Designing a minibinder against a Paenibacillus amidase

A helical phenylalanine, close to a pair of isoleucines and several arginines, marks the binding site on this nicotinamidase-related amidase from Paenibacillus. All structures and affinities here are predictions, with no experimental measurements behind them.

Target sequence: MRNRALLVMNMQRDYIGVNARMPVEPSQTPGLLEHVNALVDDFAQEGSDILYVMNEFSSYDIIGNAFRRQAALAGSPGAALDARVRIASGLRFAKRQGDAFSNPALAGYLAASGISELVIAGVFAEGSVYRTAKEALRRGFLVTIPSPAVGSRDERRRARALAHLPRIGAAVADDLP

Starting binder, 72 residues: MSYDMSFYDDLDDDSKARFDDIARRATAIFNAAGGLGADPADFNDFLAELDEIGLDPEFAMISVLIQANAER

Predicted structure:
Amino acid sequence: MRNRALLVMNMQRDYIGVNARMPVEPSQTPGLLEHVNALVDDFAQEGSDILYVMNEFSSYDIIGNAFRRQAALAGSPGAALDARVRIASGLRFAKRQGDAFSNPALAGYLAASGISELVIAGVFAEGSVYRTAKEALRRGFLVTIPSPAVGSRDERRRARALAHLPRIGAAVADDLP
Amino acid sequence: MSYDMSFYDDLDDDSKARFDDIARRATAIFNAAGGLGADPADFNDFLAELDEIGLDPEFAMISVLIQANAER
């Protein structure tokens, strides 16, 4: 019996959609969707928590939004989960920082549910995935990164992030855990 | 509002020195452009340099410039 949750990071129109403002590498998108959705199905079947984490940036973050090409602004169509993402729970946590724990409701939910292990999937491997994994490890979670279910803006950045994650204590799995 | 700069502590000494130089030069360009009037395209070389030292380039640059703006 595992006490684990799946974090589905930033699977939003502005990152994986057809007209994404800050797209993942397009060749990664089909595999990324397939493997994230398979994880969602697996966690739903075992009755484990599935948490959707989404960037919803403030329009007042002028500097940040300029460098993010206005991606994932709160209330914008680009901030919505991409329609191809499988939805198996209503647990959604918005964030305005790279680290998902910047939303304290996420930490509160995990603690109240007795969660001790996180499987972190989604995008970007070098951004929200990496930063969330680092903070989860600092907080004492076991962290698993399913390499087929993480994406990045290009393969070089993806590979580099995946190589670095074990060095900070995350388990990087070549299969879906 | 300042962004999380904890990534800096994870850099080795050579990468910290490179980051410090990038941050100094990017801040100078930002201030010369009048702060919020700066064009993101003028920072593309800095983004490439941040990527070379293994950072998330947009996050690291945003962190630098938010700090620079707060210090103006």
């Amino acid at each position: 019996m595992r006490n684990r949750a799946l974090l589905v990071m930033n699977m939003q129109r502005d990152y994986i959609g057809v007209n994404a403002r800050m797209p993942v590498e397009p060749s990664q998108t089909p595999g990324l969707l397939e493997h994230v959705n398979a994880l969602v199905d697996d966690f739903a079947q075992e009755g484990s928590d599935i948490l959707y984490v989404m960037n919803e940036f403030s329009s007042y973050d002028i500097i940040g939004n300029a460098f993010r090409r206005q991606a994932a602004l709160a209330g914008s169509p680009g901030a919505a989960l991409d329609a191809r993402v499988r939805i198996a729970s209503g647990l959604r946590f918005a964030k305005r920082q790279g680290d998902a724990f910047s939303n304290p409701a996420l930490a509160g939910y995990l603690a109240a549910s007795g969660i001790s292990e996180l499987v972190i999937a989604g995008v970007f491997a070098e951004g929200s995935v990496y930063r969330t994994a680092k903070e989860a490890l600092r907080r004492g979670f076991l962290v698993t990164i399913p390499s087929p279910a993480v994406g990045s803006r290009d393969e070089r950045r993806r590979a580099r992030a995946l190589a670095h994650l074990p060095r900070i204590g995350a388990a990087v799995a070549d299969d879906l855990p | 509002m300042s962004y999380d700069m904890s990534f800096y502590d994870d850099l080795d000494d050579d990468s910290k020195a490179r980051f410090d130089d990038i941050a100094r030069r990017a801040t100078a360009i930002f201030n010369a452009a009048g702060g919020l009037g700066a064009d993101p395209a003028d920072f593309n070389d800095f983004l490439a340099e941040l990527d070379e030292i293994g950072l998330d380039p947009e996050f690291a640059m945003i962190s630098v410039l938010i700090q620079a703006n707060a210090e103006r």

At the start, the binder's third and fourth helices and nearby residues cover target Ile63 and Phe67, while its acidic side chains meet target Arg131, Lys134, Arg153, Arg156, Arg157 and Arg160. Every replacement is in the binder, and each mutant is compared with the parent, the best design so far.

Problem: What does Ala38Phe/Phe59Asp do to the starting design?

Solution: Predicted affinity increases, and this mutant becomes the parent. In its loop, Ala38 has no lasting target contact, whereas Phe38 lies against target Ile63, Ala66 and Phe67. On helix 4, Asp59 forms a salt bridge with target Arg131, which Phe59 only rests against. Hydrogen bonds also appear from binder Asp4, Ser6 and Asp10. Both replacements suit their surroundings, so neither can take sole credit.

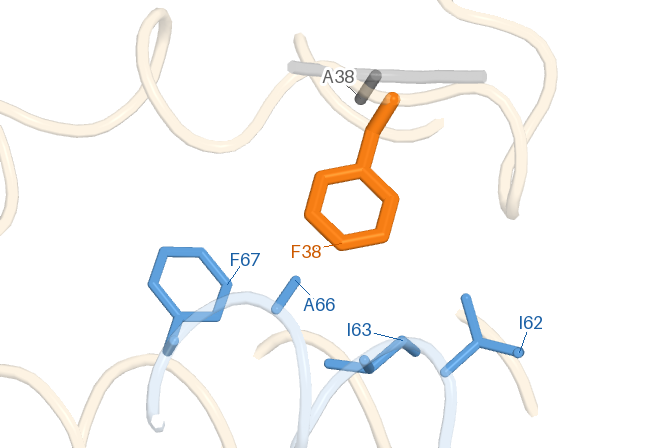
Ala38Phe beside target Ile63, Ala66 and Phe67, with the old side chain gray, the new one orange and target residues blue. Here and below, any dashes link polar atoms that lie close in one sampled model; a bond that most other predictions lack is treated as absent in the text.

Problem: How does Glu58Lys, on helix 4, fare?

Solution: Predicted affinity falls sharply. Glu58 forms salt bridges with target Arg153 and Arg157 and touches target Met22 and Phe67. Lys58 loses these contacts and puts a positive charge near Arg153, so repulsion probably compounds the lost attraction.

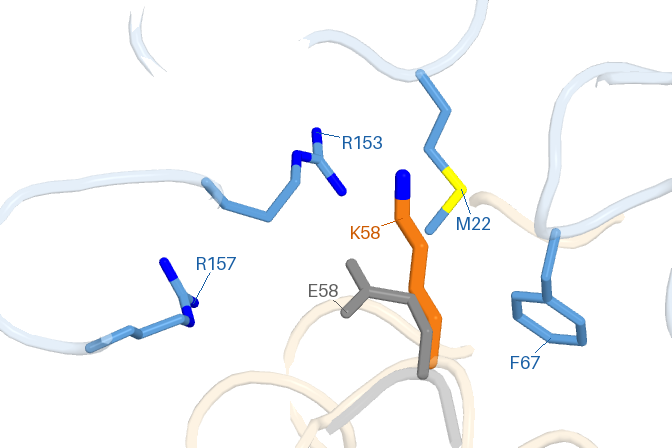
Glu58Lys with target Met22, Phe67, Arg153 and Arg157.

Problem: What follows from Ile62Tyr/Ser63Ile in the same helix?

Solution: There is a large predicted loss. Binder Ile62 nestles against target Gly64, Phe67 and Arg68. Tyr62 hydrogen-bonds to target Asp61 but leaves Phe67 and Arg68, while position 63 gives up a faint contact with target Arg131. The larger ring may fit poorly, though its effect is not isolated.

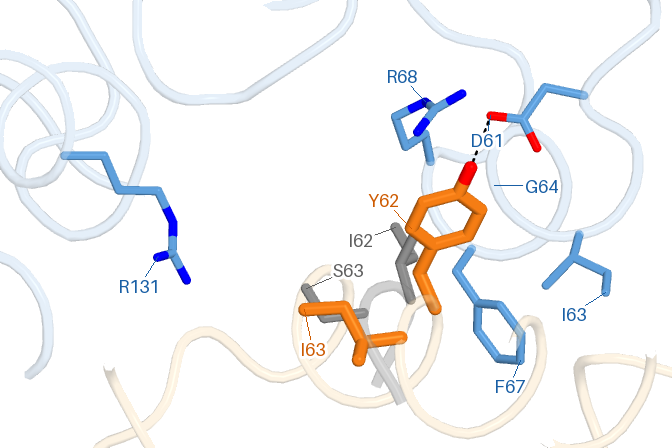
Ile62Tyr/Ser63Ile with target Asp61, Gly64, Phe67, Arg68 and Arg131.

Problem: What happens with Phe43Lys, on helix 3?

Solution: The mutant is far less likely to bind, by the model. Phe43 rests against target Phe67, and with lysine there the binder cannot be placed reliably. A charged side chain is presumably a poor substitute in this hydrophobic cluster.

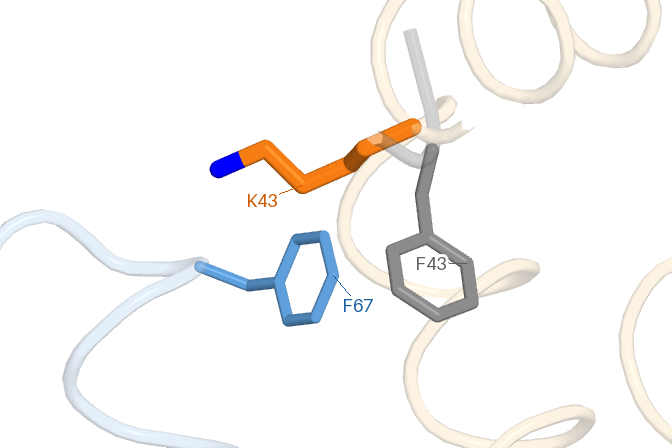
Phe43Lys with target Phe67.

Problem: How does Pro40Glu/Asp51Lys, also on helix 3, compare?

Solution: Predicted affinity decreases greatly. In the parent, Pro40 touches target Ala66 and Phe67, and Asp51 pairs with target Arg156 and Arg160. The mutant has no dependable binding arrangement. Either an acid beside the hydrophobic patch or a lysine among arginines could be responsible.

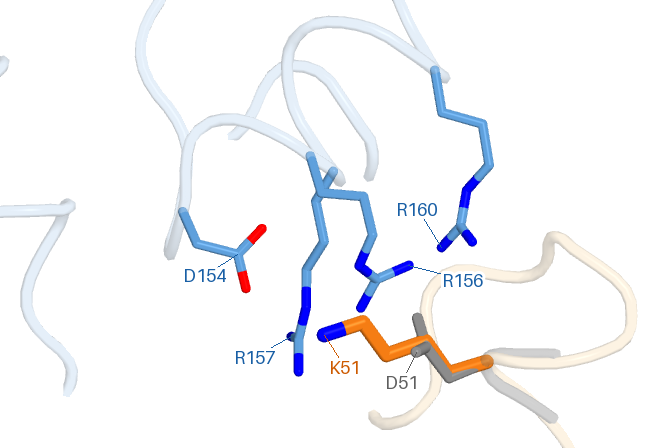
Asp51Lys laid onto the parent's pose, near target Arg156, Arg157 and Arg160.

Problem: What is the effect of Phe30Val/Met61Phe?

Solution: The predicted loss is large. Phe30 on helix 2 covers target Ile63, and Met61 on helix 4 meets target Phe67, but the mutant's placement is uncertain. Both positions stay hydrophobic, which suggests that size and shape matter at one or both.

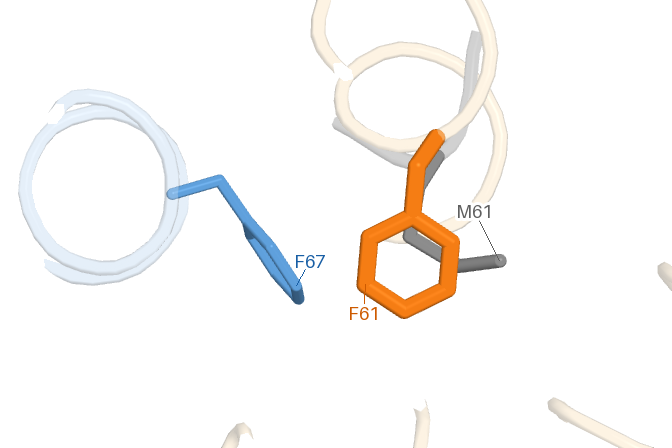
Met61Phe laid onto the parent's pose, beside target Phe67.

Problem: Where does Ser63Ala/Ile66Ser, on helix 4, leave the design?

Solution: Predicted affinity holds steady, and the parent stays. Ala63 loses the serine's faint contact with target Arg131, and Ser66 only grazes target Ile63, which Ile66 lies against. Both contacts appear dispensable.

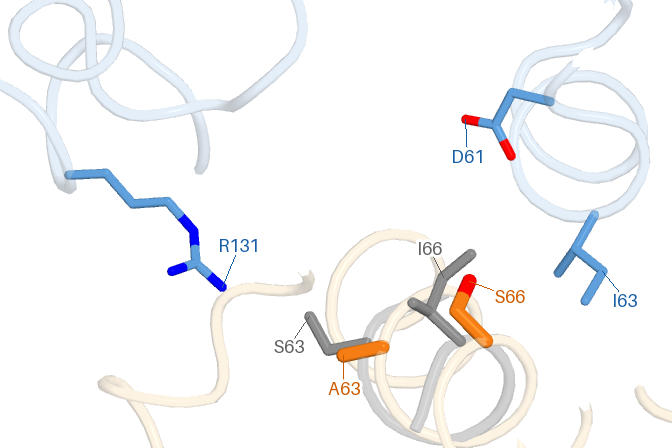
Ser63Ala/Ile66Ser with target Asp61, Ile63 and Arg131.

Problem: What comes of Asp56Ile/Asn69Val?

Solution: Predicted affinity decreases. In the loop before helix 4, Ile56 keeps the contact with target Glu126 and removes a close pairing of like charges, which might seem helpful. However, Val69 on helix 4 hardly reaches target Ile63, which Asn69 rests against, and binder Asp4 loses its backbone hydrogen bond with target Arg131. The cost cannot be assigned to either replacement.

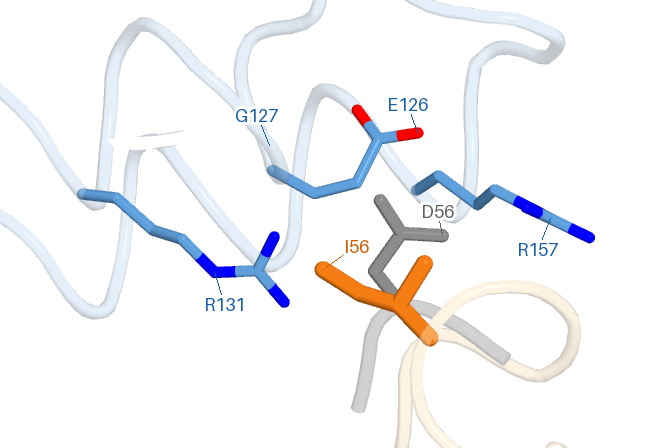
Asp56Ile with target Glu126, Gly127, Arg131 and Arg157.

Problem: How does the loop replacement Leu55Val fare?

Solution: Predicted affinity is about the same, so the parent remains. Leu55 has a backbone hydrogen bond with target Arg160, whereas Val55 only brushes that residue. This parent seems to depend little on the bond.

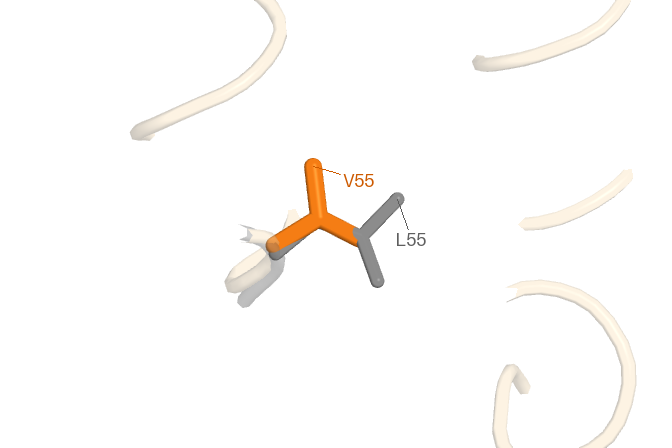
Leu55Val, with no target residue near enough to be drawn.

Problem: What does Asn69Met do?

Solution: There is no clear predicted gain or loss, and it is not kept. Methionine touches target Ile63 as asparagine does, and binder Leu36 gains contact with target Ile62. The position apparently accepts polar and nonpolar side chains.

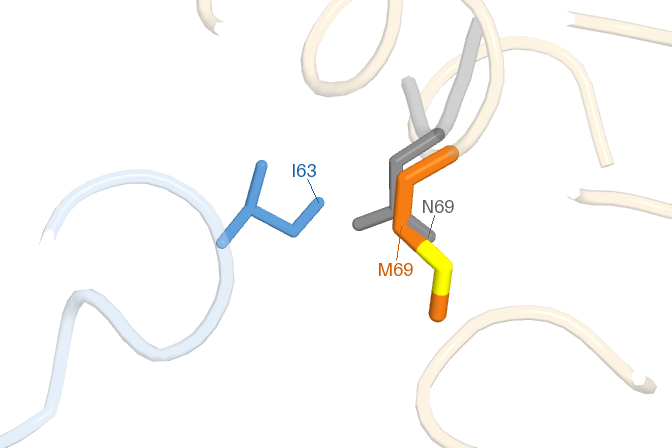
Asn69Met with target Ile63.

Problem: What about Leu36Tyr/Ile66Met?

Solution: Predicted affinity stays level, leaving the parent in place. In its loop, Tyr36 extends the leucine's contact with target Ile63 to target Ile62, while Met66 still meets Ile63. Wider coverage brings no evident benefit here.

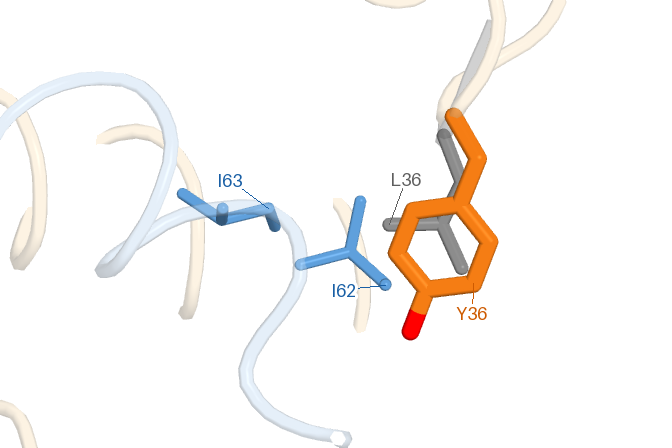
Leu36Tyr with target Ile62 and Ile63.

Problem: What happens with Tyr3Gln, near the binder's N terminus?

Solution: Predicted affinity is essentially unchanged, and the parent is retained. Neither side chain holds a consistent target contact in this comparison, which may explain the tolerance.

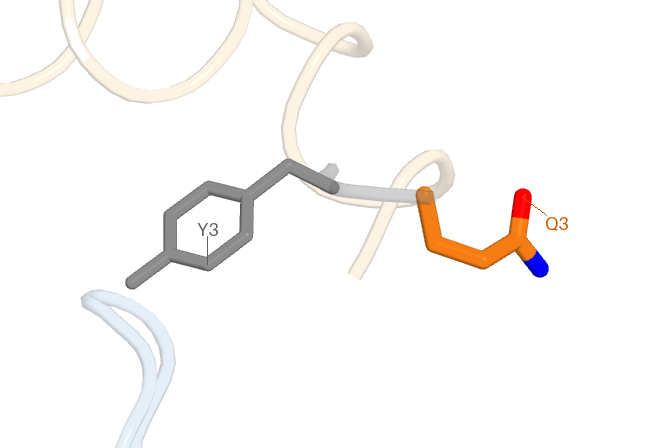
Tyr3Gln, with the parent laid onto the mutant's pose and no target residue near enough to be drawn.

Problem: What follows from Gly54Val, in the loop after helix 3?

Solution: Predicted affinity rises, and this mutant becomes the parent. Gly54 scarcely meets target Arg160, whereas Val54 has a backbone hydrogen bond with it. Binder Leu55 settles against target Tyr130 and Arg160, and Leu36 reaches target Ile62, although binder Ser6 and Asp10 lose hydrogen bonds. Valine is less flexible than glycine and may hold the loop in a useful shape.

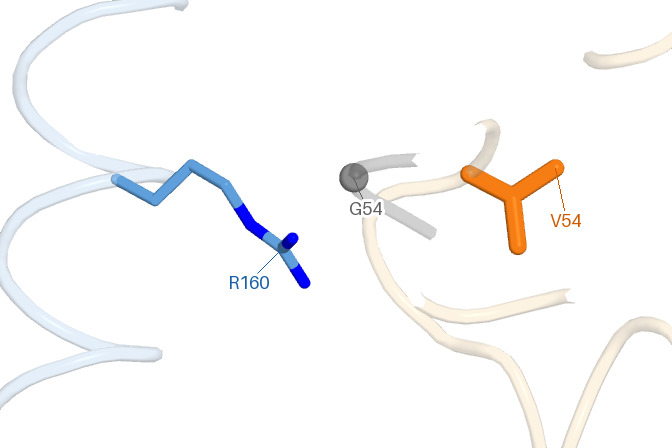
Gly54Val with target Arg160.

Problem: How does Phe38Met/Leu55Met compare with this parent?

Solution: Predicted affinity falls steeply. Phe38 covers target Ile63, Ala66 and Phe67, and Leu55 meets target Tyr130, Arg160 and His164. Neither methionine keeps a lasting contact, the binder shifts, and Val54 loses its hydrogen bond. Flexible side chains may anchor these loops poorly, but their separate effects are unknown.

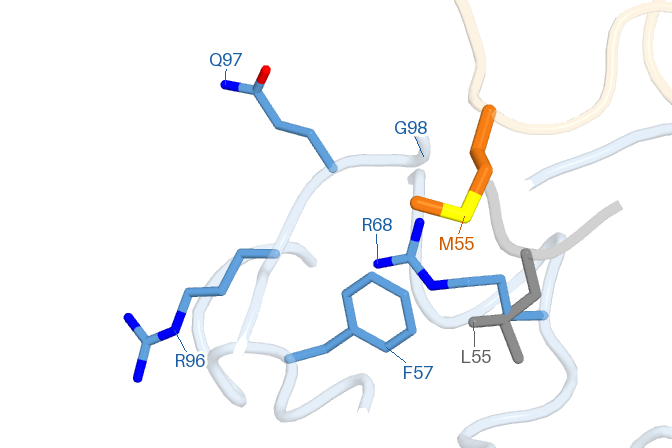
Leu55Met, with the parent laid onto the mutant's pose, near target Phe57, Arg68, Arg96 and Gln97.

Problem: What is the effect of Asp51Glu?

Solution: Predicted affinity barely moves, and the parent stays. Glu51 retains the salt bridge with target Arg156 and the backbone hydrogen bond with target Arg160, but loses the Arg160 salt bridge. Keeping the negative charge seems sufficient, despite lost polar contacts at binder Asp4, Leu55 and Asp56.

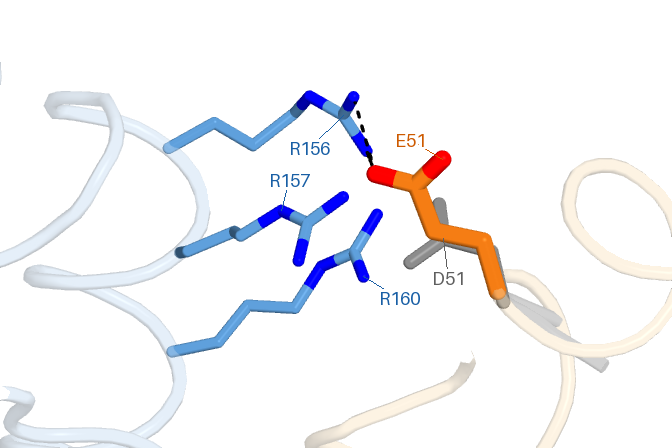
Asp51Glu with target Arg156, Arg157 and Arg160.

Problem: What comes of Ser2Thr/Ile66Met?

Solution: By the model, the mutant is about as likely to bind, and it is not kept. Thr2 turns a glancing contact with target Gln97 into a backbone hydrogen bond, and Met66 again lies against target Ile63. A bond at a probably mobile chain end may be worth little.

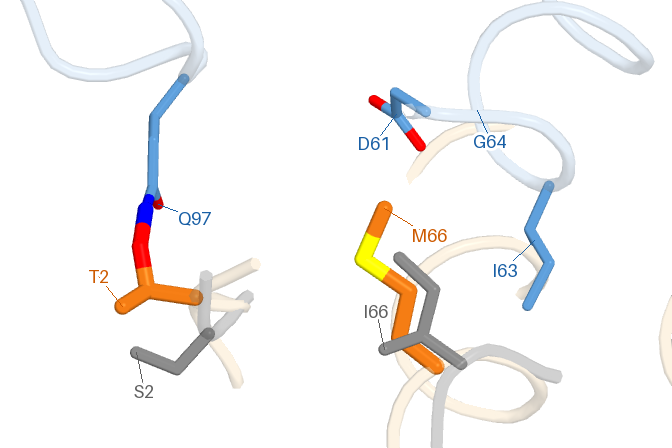
Ser2Thr/Ile66Met with target Asp61, Ile63, Gly64 and Gln97.

Problem: How does Ser2Arg fare?

Solution: No real change in affinity is predicted, so the parent remains. Arginine, like serine, only skims target Gln97. Binder Asp4 loses a hydrogen bond with target Arg131, and Asp56 a salt bridge with target Arg153, without evident cost.

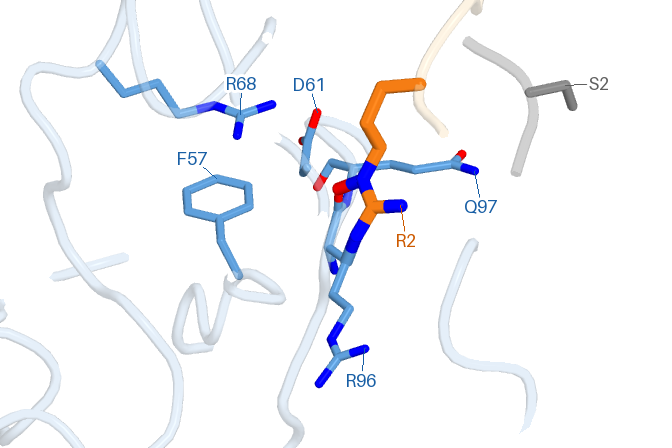
Ser2Arg, with the parent laid onto the mutant's pose, near target Asp61, Arg68, Arg96 and Gln97.

Problem: What does Glu58Tyr/Ile62Thr do?

Solution: There is a predicted loss. Tyr58 lies against target Phe67 and Arg153 but cannot form the glutamate's salt bridges. Thr62 touches target Ile63 in place of Gly64 and Phe67, and binder Asp51 switches its salt bridge from target Arg160 to Arg157. Lost charge pairing and poorer hydrophobic fit may both contribute.

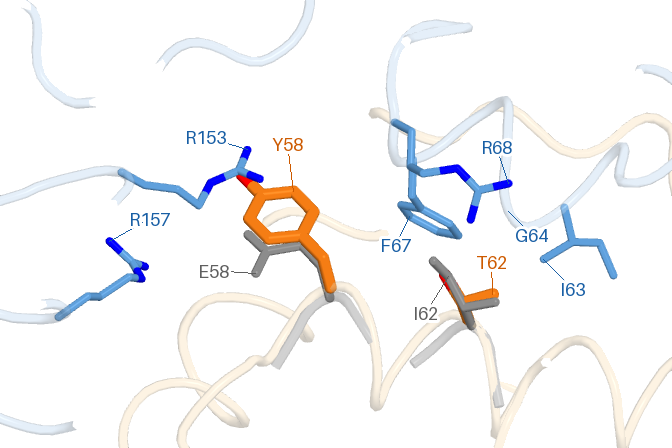
Glu58Tyr/Ile62Thr with target Ile63, Gly64, Phe67, Arg153 and Arg157.

The best design overall is Ala38Phe/Gly54Val/Phe59Asp, with a large predicted gain over the start and a confidently modelled interface.

Final binder: MSYDMSFYDDLDDDSKARFDDIARRATAIFNAAGGLGFDPADFNDFLAELDEIVLDPEDAMISVLIQANAER

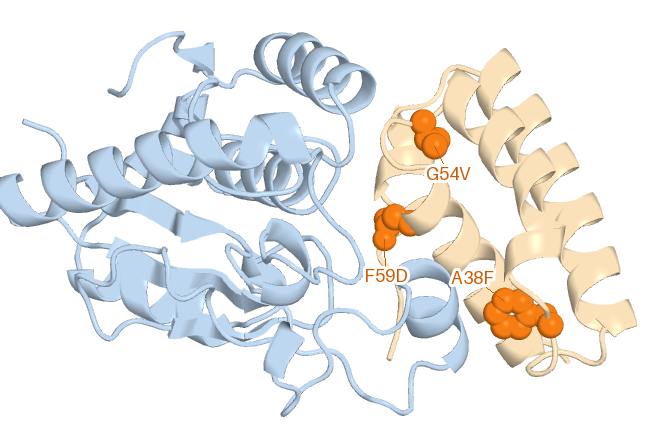
The final complex, with the target pale blue, the binder pale orange and side chains that differ from the start as orange spheres.

For this target, the predictions favor a closely fitted hydrophobic surface over its Ile63 and Phe67. The binder supplies aromatic rings at 30, 38 and 43, supported by Pro40, Met61, Ile62 and Leu65. Only position 43 is tested alone, so the evidence for the others comes from paired replacements or contacts.

They also favor acids facing the target's arginines: Asp or Glu at binder position 51 for Arg156, Glu58 for Arg153 and Arg157, and Asp59 for Arg131. Binder Val54 and Leu55 suit the loop beside target Arg160, while positions 2, 3, 36, 66 and 69 tolerate at least some variation.

The modelled outcomes argue against positive charges facing the arginines, charges within the hydrophobic cluster, and assuming that one hydrophobic side chain can stand in for another around target Phe67.